# Mutating an antibody Fv against HI_0341

The target is the uncharacterized protein HI_0341 from Haemophilus influenzae.

Target sequence: MSKSYNQRQRKKLHLAEFQELGFLVNFQFAEGTAIETVDETVDRFINEVIQPNGLAYEGSGYLHWEGLVCLEKIGKCDESHRETVKKWLETNGLQQIEVSELFDIWWEYPTKVE

Starting Fv, numbered sequentially along each chain: VH: QVQLVQSGAEVKKPGASVKVSCKASGYTFTLFYINWMRQAPGQGLEWMGWIDPDFGDTTYADKFQGRVTFTLDTSISTAYMELSRLRSDDTAVYYCARTLGLSPGSAFAYWGQGTLVTVSS VL: DVVMTQSPLSLPVTLGQPASISCRSSQSLLDSNGKTLLHWYLQKPGQSPQLLIYLASKRFSGVPDRFSGSGSGTDFTLKISRVEAEDVGVYYCMQSLEPPFTFGQGTKLEIK

Structure prediction before any mutation:
């Protein structure tokens, strides 16, 4: 049950000439969480924090989710985006939340979150 | 951990084809380009091309255009390189590598262990 | 195609001494965003290449700080401040400004 929320083909092919800052987000659902609850929570994550902040999320998982957050349009995420995403996940009961430093998503990708 | 594990060594006759696999693990397969390189015995590195695992778009070095094909099986996070009409000067170690960032022009951060292809008659 | 030229091709060095490897490109490697698309790899004996330096001067994760890269435009340098036994191998520069991506010929570093 792996989902991708964002297929941003044009950003991968034509936007490399602009610096674009994003960050990694990992989180877990409690053991035994129903698939329907996982799907509903991730949909709320997209609709309540990702989209309203002009962000895009490309992630996948079952009970353990890993993904990338960047702006929907050309631009740079900032520290307030990291904090807002982290707070929503905490408020909604997600566990083992990891939010990376900002990085230039076209030229580097951290090997560790933090 | 990011790992790229390649298929084993091959011995081929001139005129045959070879297909090398590169199985990825430890990251989201569709985010990063896979580049293919080769290295003839005692020689330097030569870039063969790339494939975007998300969209399947390929670019081949002109030297290999018409003889090389990159393909994917995303269900098992595996990239393939097939080289046809082999010649003795295709004898080399073949490498797959994942880019550091999302750009195809970012550096090659993770390399497979290499696959020796020997072409002899 | 962008031609990458390394010098020296053979570099014997005494342990603990500095080493310097030059790489020159046939055209500027500066892209429209101000990034310099030049990278350095080390291939230790019997191993796959490993990334050392990317974007001319940035160290990849886990690479010791005795390695440094510098340069701009067409002239680039990799420096090792104090050579250790584990630094033996062949060093390659590579440009990724435009396909085909091209490597220098390699510089074989050996301990005297």
């Amino acid at each position: 049950m792996s989902k991708s929320y964002n297929q941003r083909q044009r950003k991968k092919l034509h936007l490399a000439e602009f610096q674009e800052l994003g960050f990694l987000v990992n989180f877990q659902f409690a053991e035994g969480t129903a698939i329907e609850t996982v799907d509903e929570t991730v949909d709320r994550f997209i609709n309540e924090v990702i989209q309203p902040n002009g962000l895009a999320y490309e992630g996948s998982g079952y009970l353990h989710w890993e993904g990338l957050v960047c702006l929907e349009k050309i631009g740079k995420c900032d520290e307030s985006h990291r904090e807002t995403v982290k707070k929503w996940l905490e408020t909604n009961g997600l566990q083992q939340i990891e939010v990376s430093e900002l990085f230039d998503i076209w030229w580097e990708y951290p090997t560790k979150v933090e | 951990q990011v790992q790229l594990v390649q298929s084993g060594a091959e011995v081929k006759k001139p005129g045959a084809s070879v297909k090398v696999s590169c199985k990825a693990s430890g990251y989201t397969f569709t985010l990063f380009y896979i580049n293919w390189m080769r290295q003839a015995p005692g020689q330097g590195l030569e870039w063969m091309g790339w494939i975007d695992p998300d969209f399947g778009d390929t670019t081949y070095a002109d030297k290999f255009q018409g003889r090389v094909t990159f393909t994917l099986d995303t269900s098992i996070s595996t990239a393939y390189m097939e080289l046809s009409r082999l010649r003795s000067d295709d004898t080399a170690v073949y490498y797959c590598a994942r880019t550091l960032g999302l750009s195809p022009g970012s550096a090659f951060a993770y390399w497979g262990q290499g696959t020796l292809v020997t072409v002899s008659s | 195609d962008v031609v990458m030229t390394q010098s020296p091709l053979s570099l014997p060095v005494t342990l603990g001494q500095p080493a310097s490897i030059s790489c020159r490109s046939s055209q500027s490697l500066l892209d429209s965003n101000g990034k310099t698309l030049l990278h350095w790899y080390l291939q230790k004996p019997g191993q796959s290449p490993q990334l050392l330096i990317y974007l001319a001067s940035k160290r990849f994760s886990g690479v010791p700080d005795r390695f440094s890269g510098s340069g701009s435009g067409t002239d680039f340098t990799l420096k090792i401040s104090r050579v250790e036994a584990e630094d033996v191998g062949v060093y390659y520069c590579m440009q990724s400004l435009e396909p085909p991506f091209t490597f220098g010929q390699g510089t074989k570093l050996e301990i005297k």

Every structure and binding effect described here is a computational prediction, not a measurement.

## Heavy-chain T30→E/S103→Y

Heavy-chain T30→E/S103→Y probably impairs predicted binding, though the call is uncertain. The mutations add an acid to CDR-H1 and a ring to CDR-H3. Neither this variant nor the starting Fv docks convincingly, so there are no contacts to explain the result. The start remains the current lead.

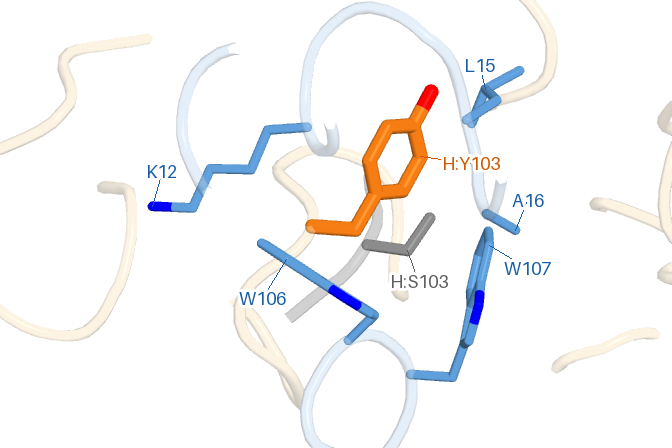
Heavy-chain S103→Y near target K12, L15, A16, W106 and W107, with the old side chain gray, the new one orange and target residues blue. Here and below, any dashes link polar atoms that lie close in one sampled model; the text goes by what most predictions agree on, which may be fewer bonds.

## Heavy-chain G105→R/light-chain D31→N

The variant with heavy-chain G105→R/light-chain D31→N gives a predicted affinity gain and becomes the current lead. A defined complex emerges, with R105 in CDR-H3 lying against target W107. Arginine offers the indole a broad surface that glycine lacks. Light-chain N31, in CDR-L1, makes no consistent contact, but removing its charge could also matter, so the credit stays with the pair.

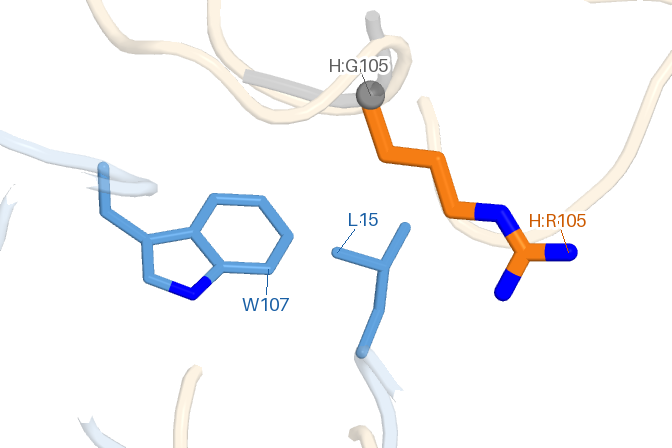
Heavy-chain G105→R with target L15 and W107.

## Light-chain F60→A

The sequence containing light-chain F60→A is predicted to bind far more loosely and is dropped. In the current lead, this CDR-L2 phenylalanine rests on target T111; with alanine, the Fv can no longer be placed reliably. The ring may matter through that contact or by supporting its own loop.

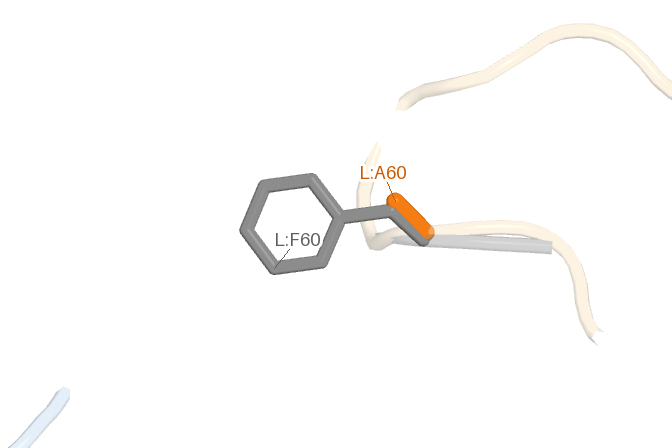
Light-chain F60→A, with the old binder laid onto the new pose and no target residue close enough to draw.

## Heavy-chain F32→Y

Heavy-chain F32→Y is flagged as probably much tighter than the current lead in the model, and takes its place. Both rings contact target Y109 from CDR-H1, but the surroundings change. Heavy-chain V2 now reaches target Y109, the heavy-chain Y27 backbone hydrogen-bonds to target E66, and heavy-chain T28 bonds to that glutamate's backbone.

The added hydroxyl has no evident partner, so it may help by reseating the loop. Heavy-chain P104 leaves target L13, and light-chain F60 and S61 lose their packing and hydrogen bond, respectively, with target T111. That suggests the earlier cost of removing light-chain F60 involves more than its target contact.

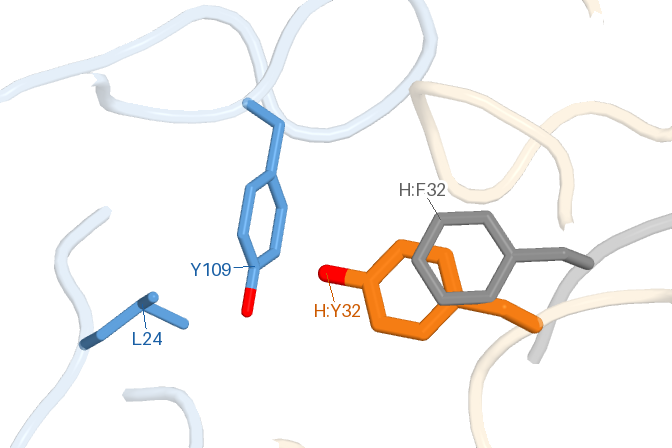
Heavy-chain F32→Y with target L24 and Y109.

## Heavy-chain T30→E/Y110→I

Heavy-chain T30→E/Y110→I probably makes no difference to predicted binding and is not kept. Position 30 trades a glancing contact with target E58 for a hydrogen bond to target S4, while isoleucine in CDR-H3 gives up the tyrosine's packing against target Y109. Heavy-chain D54 and F55 also engage target K12, so gains and losses plausibly cancel.

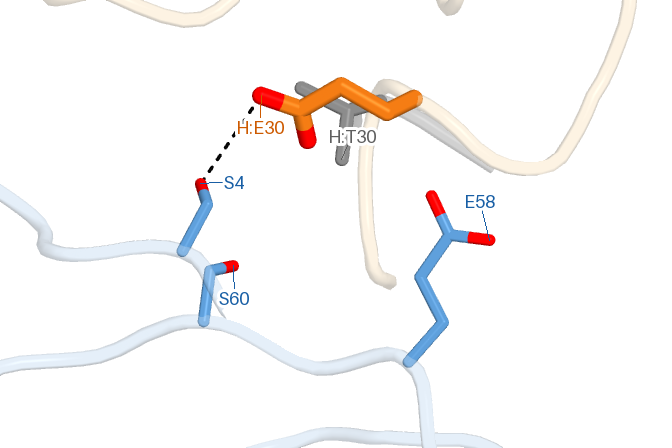
Heavy-chain T30→E with target S4, E58 and S60.

## Heavy-chain F55→Q/G101→W

Variant heavy-chain F55→Q/G101→W shows a large predicted affinity loss and is discarded. Beforehand, F55 in CDR-H2 has no regular partner, while G101 in CDR-H3 skims target I105 through E108. Afterwards there is no dependable pose. An indole probably cannot fit where the loop runs so close to the target, although the paired mutation prevents a firm assignment.

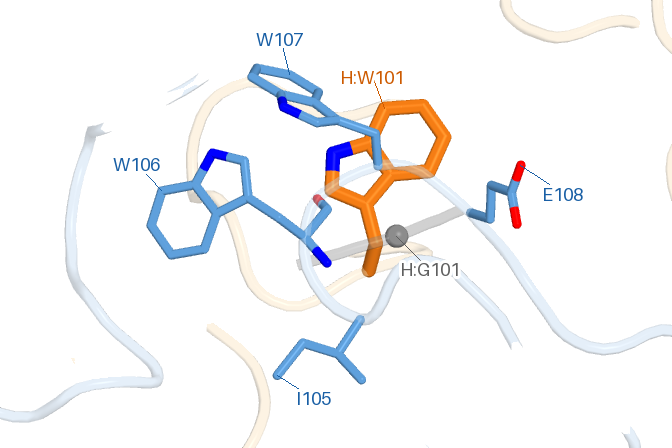
Heavy-chain G101→W with target I105, W106, W107 and E108.

## Heavy-chain S103→M

The sequence containing heavy-chain S103→M is expected to bind about as tightly, so the current lead stands. Methionine preserves the main-chain hydrogen bond to target W106 and the packing against W106 and W107, and also reaches target A16. Contacts with target K12 appear, but heavy-chain R105 leaves target W107 and light-chain Y54 loses its bond to target E108. The useful part of position 103 may be mostly its backbone.

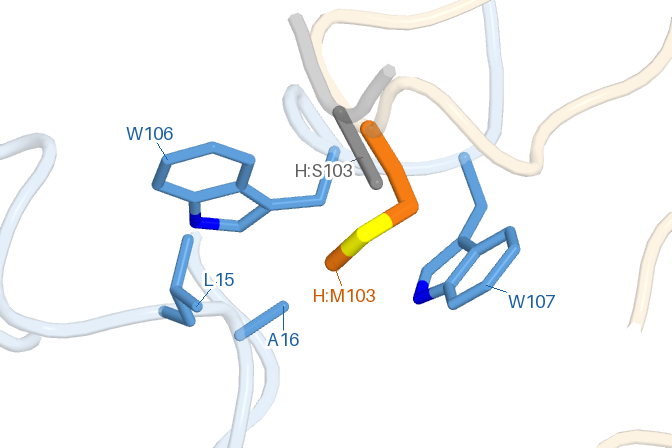
Heavy-chain S103→M with target L15, A16, W106 and W107.

## Heavy-chain S106→I

Heavy-chain S106→I is probably indistinguishable from the current lead in computed affinity and is left behind. Either CDR-H3 residue touches target W107. Heavy-chain D52 picks up target Q9, while heavy-chain Y110 and light-chain L55 come away from target Y109 and W107, respectively. The extra hydrophobic bulk seems only to redistribute contacts.

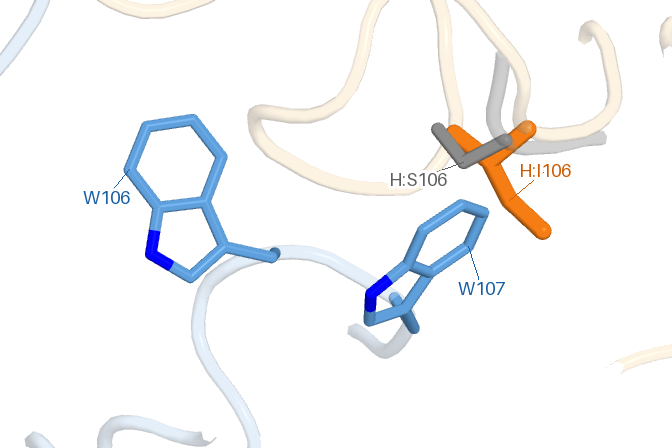
Heavy-chain S106→I with target W106 and W107.

## Heavy-chain F55→E/A109→G

Heavy-chain F55→E/A109→G probably improves predicted binding slightly, and both mutations enter the current lead. Where phenylalanine has no steady partner, E55 forms a salt bridge with target K12, a sensible match for this basic stretch of the target. Heavy-chain position 109, in CDR-H3, has no lasting contact either way. The bridge is the visible explanation, but an effect of glycine on the loop cannot be excluded.

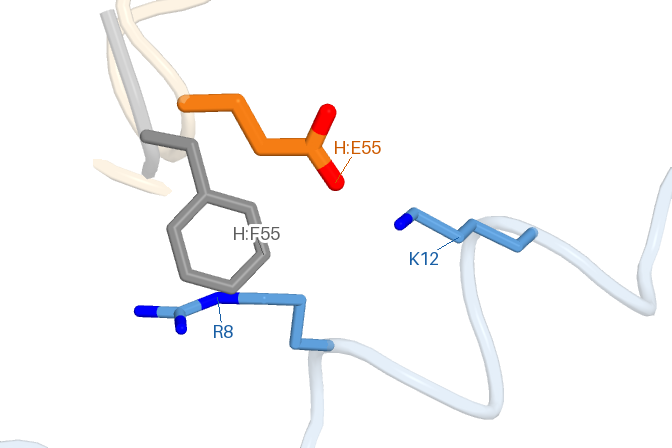
Heavy-chain F55→E with target R8 and K12.

## Light-chain S61→E

Variant light-chain S61→E comes out at predicted affinity parity and is not adopted. The CDR-L2 serine sits against target T111, whereas glutamate only brushes target P110, T111 and K112, forming no salt bridge with the lysine. Elsewhere the heavy chain gains contacts and the light chain loses some, apparently to no net effect.

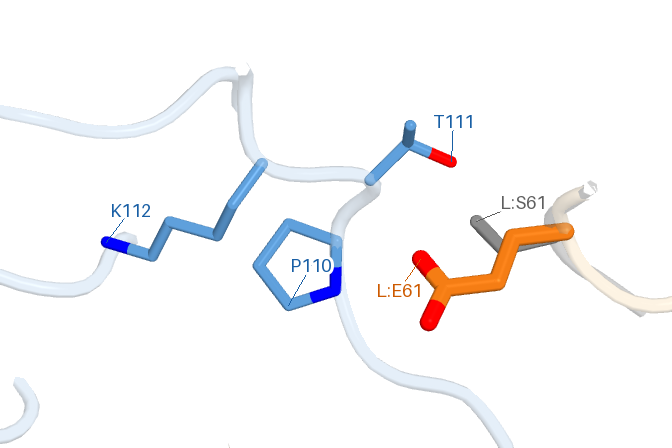
Light-chain S61→E with target P110, T111 and K112.

## Heavy-chain Y32→R

The sequence containing heavy-chain Y32→R is predicted to bind far more loosely, so tyrosine stays. Arginine still lies against target Y109, but heavy-chain T30 loses its bond to target E58, heavy-chain L31 leaves target L68, and light-chain N33 leaves target E17. New hydrogen bonds to target G67, R8 and K12 evidently do not compensate. Since phenylalanine, tyrosine and arginine all reach target Y109, the difference probably lies in how each positions CDR-H1.

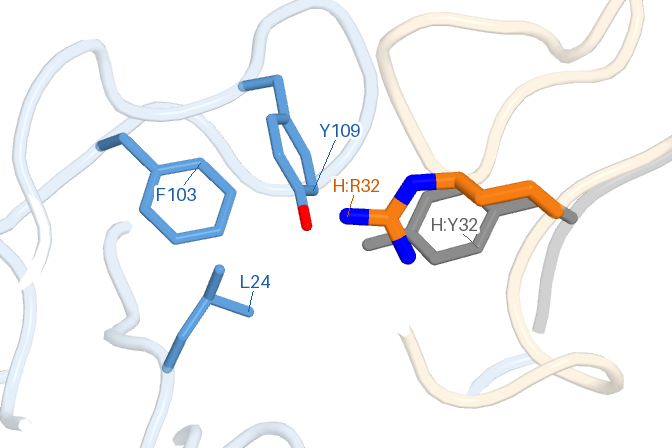
Heavy-chain Y32→R with target L24, F103 and Y109.

## Heavy-chain E55→F/R105→Y

Heavy-chain E55→F/R105→Y is flagged as probably level with the current lead in predicted binding, and neither mutation is kept. The restored phenylalanine exchanges the salt bridge to target K12 for packing against target R8. Tyrosine covers target W107 as arginine does. In this setting, position 105 appears to accept another flat group, and the bridge from position 55 looks dispensable.

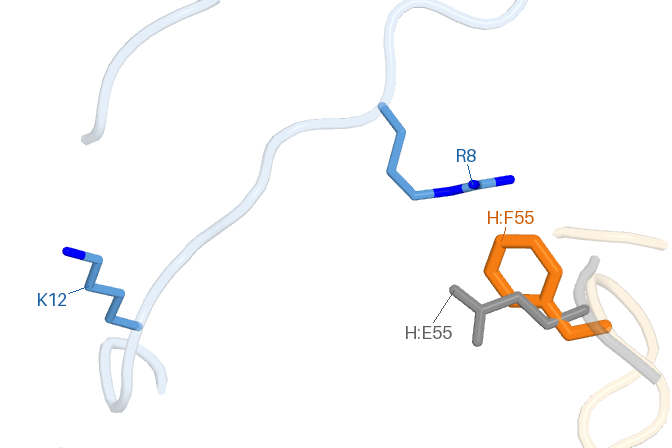
Heavy-chain E55→F with target R8 and K12.

## Heavy-chain T28→I

Heavy-chain T28→I probably leaves modelled binding unchanged and is passed over. The CDR-H1 threonine touches target E58 and G59 and hydrogen-bonds to the target E66 backbone. Isoleucine has no hydroxyl and instead leans on target E66 and G67. That packing and a new bridge from heavy-chain D52 to target K12 may offset the missing bond and other contacts lost at target E58, L68 and E17.

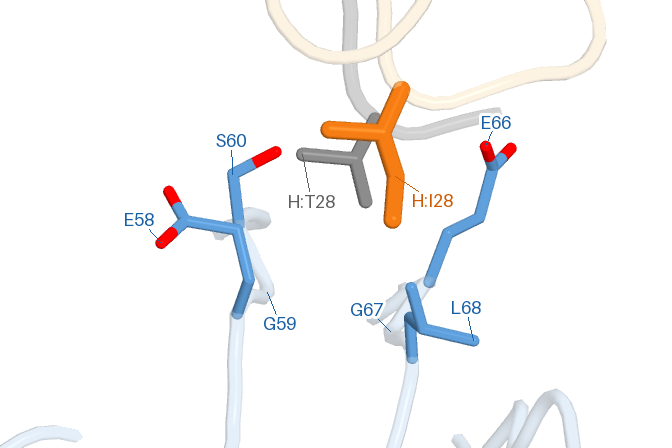
Heavy-chain T28→I with target E58, G59, S60, E66, G67 and L68.

## Light-chain K35→I/Y54→K

Variant light-chain K35→I/Y54→K yields predicted affinity parity, leaving the current lead in place. Isoleucine in CDR-L1 retains the lysine's contact with target W107, suggesting that an aliphatic surface suffices. At framework position 54, a salt bridge to target E108 replaces the tyrosine's hydrogen bond and packing. Light-chain K58 loses its own bridge to that glutamate, however, so one lysine seems simply to displace another.

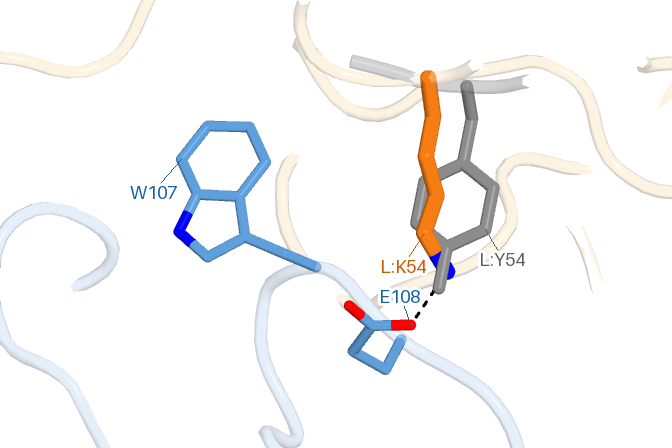
Light-chain Y54→K with target W107 and E108.

## Heavy-chain T28→S/L102→K

The sequence containing heavy-chain T28→S/L102→K is predicted to bind more tightly and becomes the current lead. In CDR-H3, lysine keeps the leucine's packing against target L68, I105 and W106 and its main-chain bonds to the latter two, then adds a salt bridge to target E58. Its charge comes close to target K12, a repulsion perhaps softened by a new bridge from heavy-chain D52 to that residue.

Heavy-chain S28 meanwhile replaces the threonine's contacts with a hydrogen bond to target S60. Both changes look chemically reasonable, and neither is tested alone.

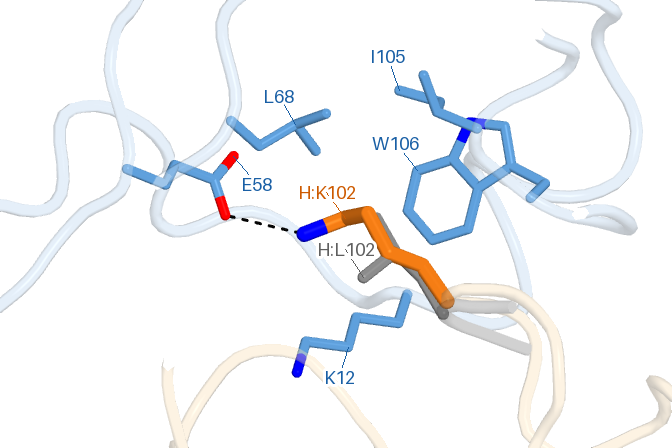
Heavy-chain L102→K with target K12, E58, L68, I105 and W106.

## Heavy-chain T30→S/R105→F

Heavy-chain T30→S/R105→F is probably far looser than the current lead by prediction, and is rejected. In the lead, the T30 backbone bonds to target K12, and R105 both covers target W107 and forms a salt bridge with target E17. The variant has no trustworthy pose. Phenylalanine cannot make that bridge, which was absent when tyrosine was tolerated here. This could explain the contrast, but serine at position 30 may contribute too.

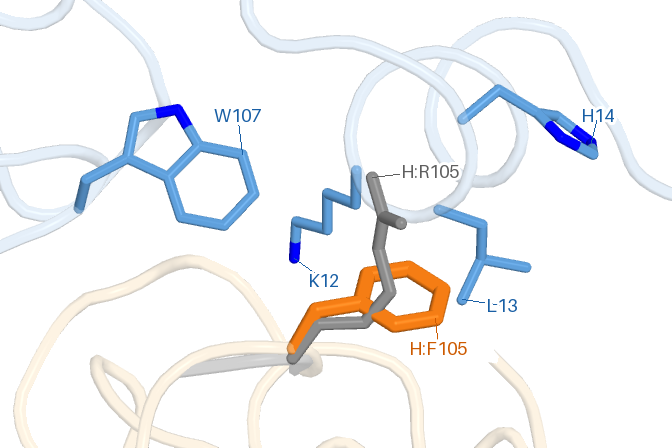
Heavy-chain R105→F, with the old binder laid onto the new pose, beside target K12, L13, H14 and W107.

## Heavy-chain L31→N

Heavy-chain L31→N is predicted to impair binding, so leucine stays. Its packing against target E58 gives way to a hydrogen bond with that residue's backbone. Contacts appear at target R8 and K11, but heavy-chain T30, K102 and P104 lose their interactions with target K12, L68 and L13, respectively. The polar replacement in CDR-H1 seems to shift the interface at a cost the new bond does not repay.

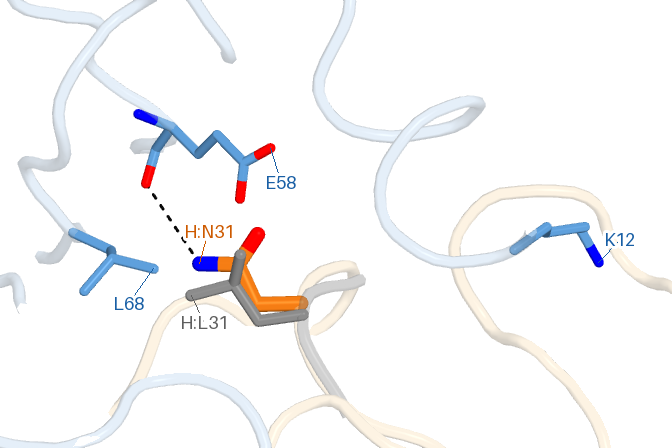
Heavy-chain L31→N with target K12, E58 and L68.

## Heavy-chain S28→N/Y32→I

Variant heavy-chain S28→N/Y32→I brings a large predicted affinity loss and is set aside. It replaces both the serine bonded to target S60 and the ring against target Y109, and no reliable complex remains. Given the sensitivity of position 32 and the earlier tolerance at 28, losing the tyrosine is the likelier cause, though this pair cannot establish it.

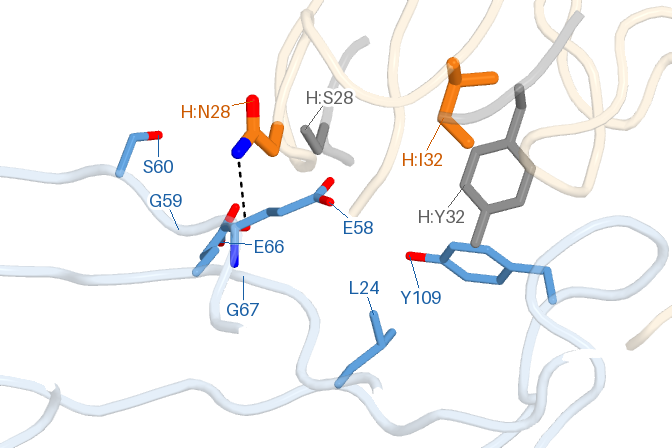
Heavy-chain S28→N/Y32→I with target L24, E58, G59, S60, E66, G67 and Y109.

## The final design and what the target wants

The best design carries heavy-chain T28→S/F32→Y/F55→E/L102→K/G105→R/A109→G and light-chain D31→N. It is predicted to bind far better than the start, with a confidently modelled interface.

Final sequence: VH: QVQLVQSGAEVKKPGASVKVSCKASGYSFTLYYINWMRQAPGQGLEWMGWIDPDEGDTTYADKFQGRVTFTLDTSISTAYMELSRLRSDDTAVYYCARTLGKSPRSAFGYWGQGTLVTVSS VL: DVVMTQSPLSLPVTLGQPASISCRSSQSLLNSNGKTLLHWYLQKPGQSPQLLIYLASKRFSGVPDRFSGSGSGTDFTLKISRVEAEDVGVYYCMQSLEPPFTFGQGTKLEIK

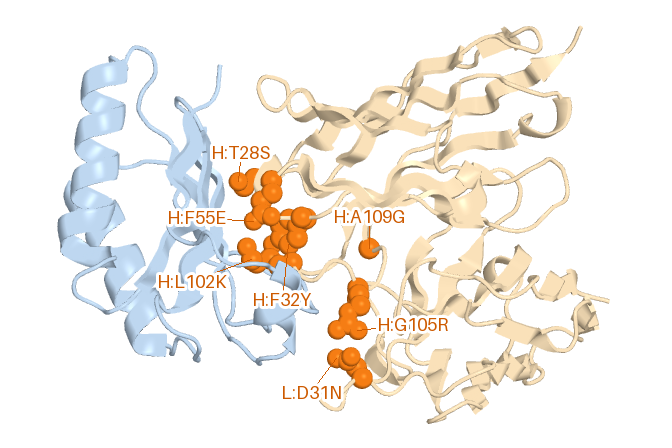
The whole final complex, with the target pale blue, the binder pale orange and side chains that differ from the start as orange spheres.

The predictions favor a binder built around target I105 through Y109. Heavy-chain K102 and S103 pair with the backbone of this loop. Target W107 is surrounded by heavy-chain S103, R105 and S106 and light-chain K35, L37 and L55, while target Y109 meets heavy-chain V2, Y32, R98, L100 and Y110. The clearest single preference is tyrosine at heavy-chain 32, with a nonpolar leucine beside it at 31. A small hydroxyl residue suits heavy-chain 28, although that position is more forgiving.

Around this core, the models favor complementary charges, especially on long side chains that also pack: lysine at heavy-chain 102 for target E58 and arginine at heavy-chain 105 for target E17, each introduced alongside another mutation. Target E108 pairs with light-chain K58. Target K12 draws CDR-H2 acids, which in the final complex are heavy-chain D52 and D54 rather than E55.

The predictions argue against replacing heavy-chain Y32, putting asparagine at heavy-chain 31 or trimming light-chain F60 to alanine. With less certainty, they also disfavor bulk at heavy-chain G101 and removing the charge of heavy-chain R105 once it pairs with target E17. Larger aliphatic side chains at heavy-chain 28, 103 or 106 bring no predicted benefit.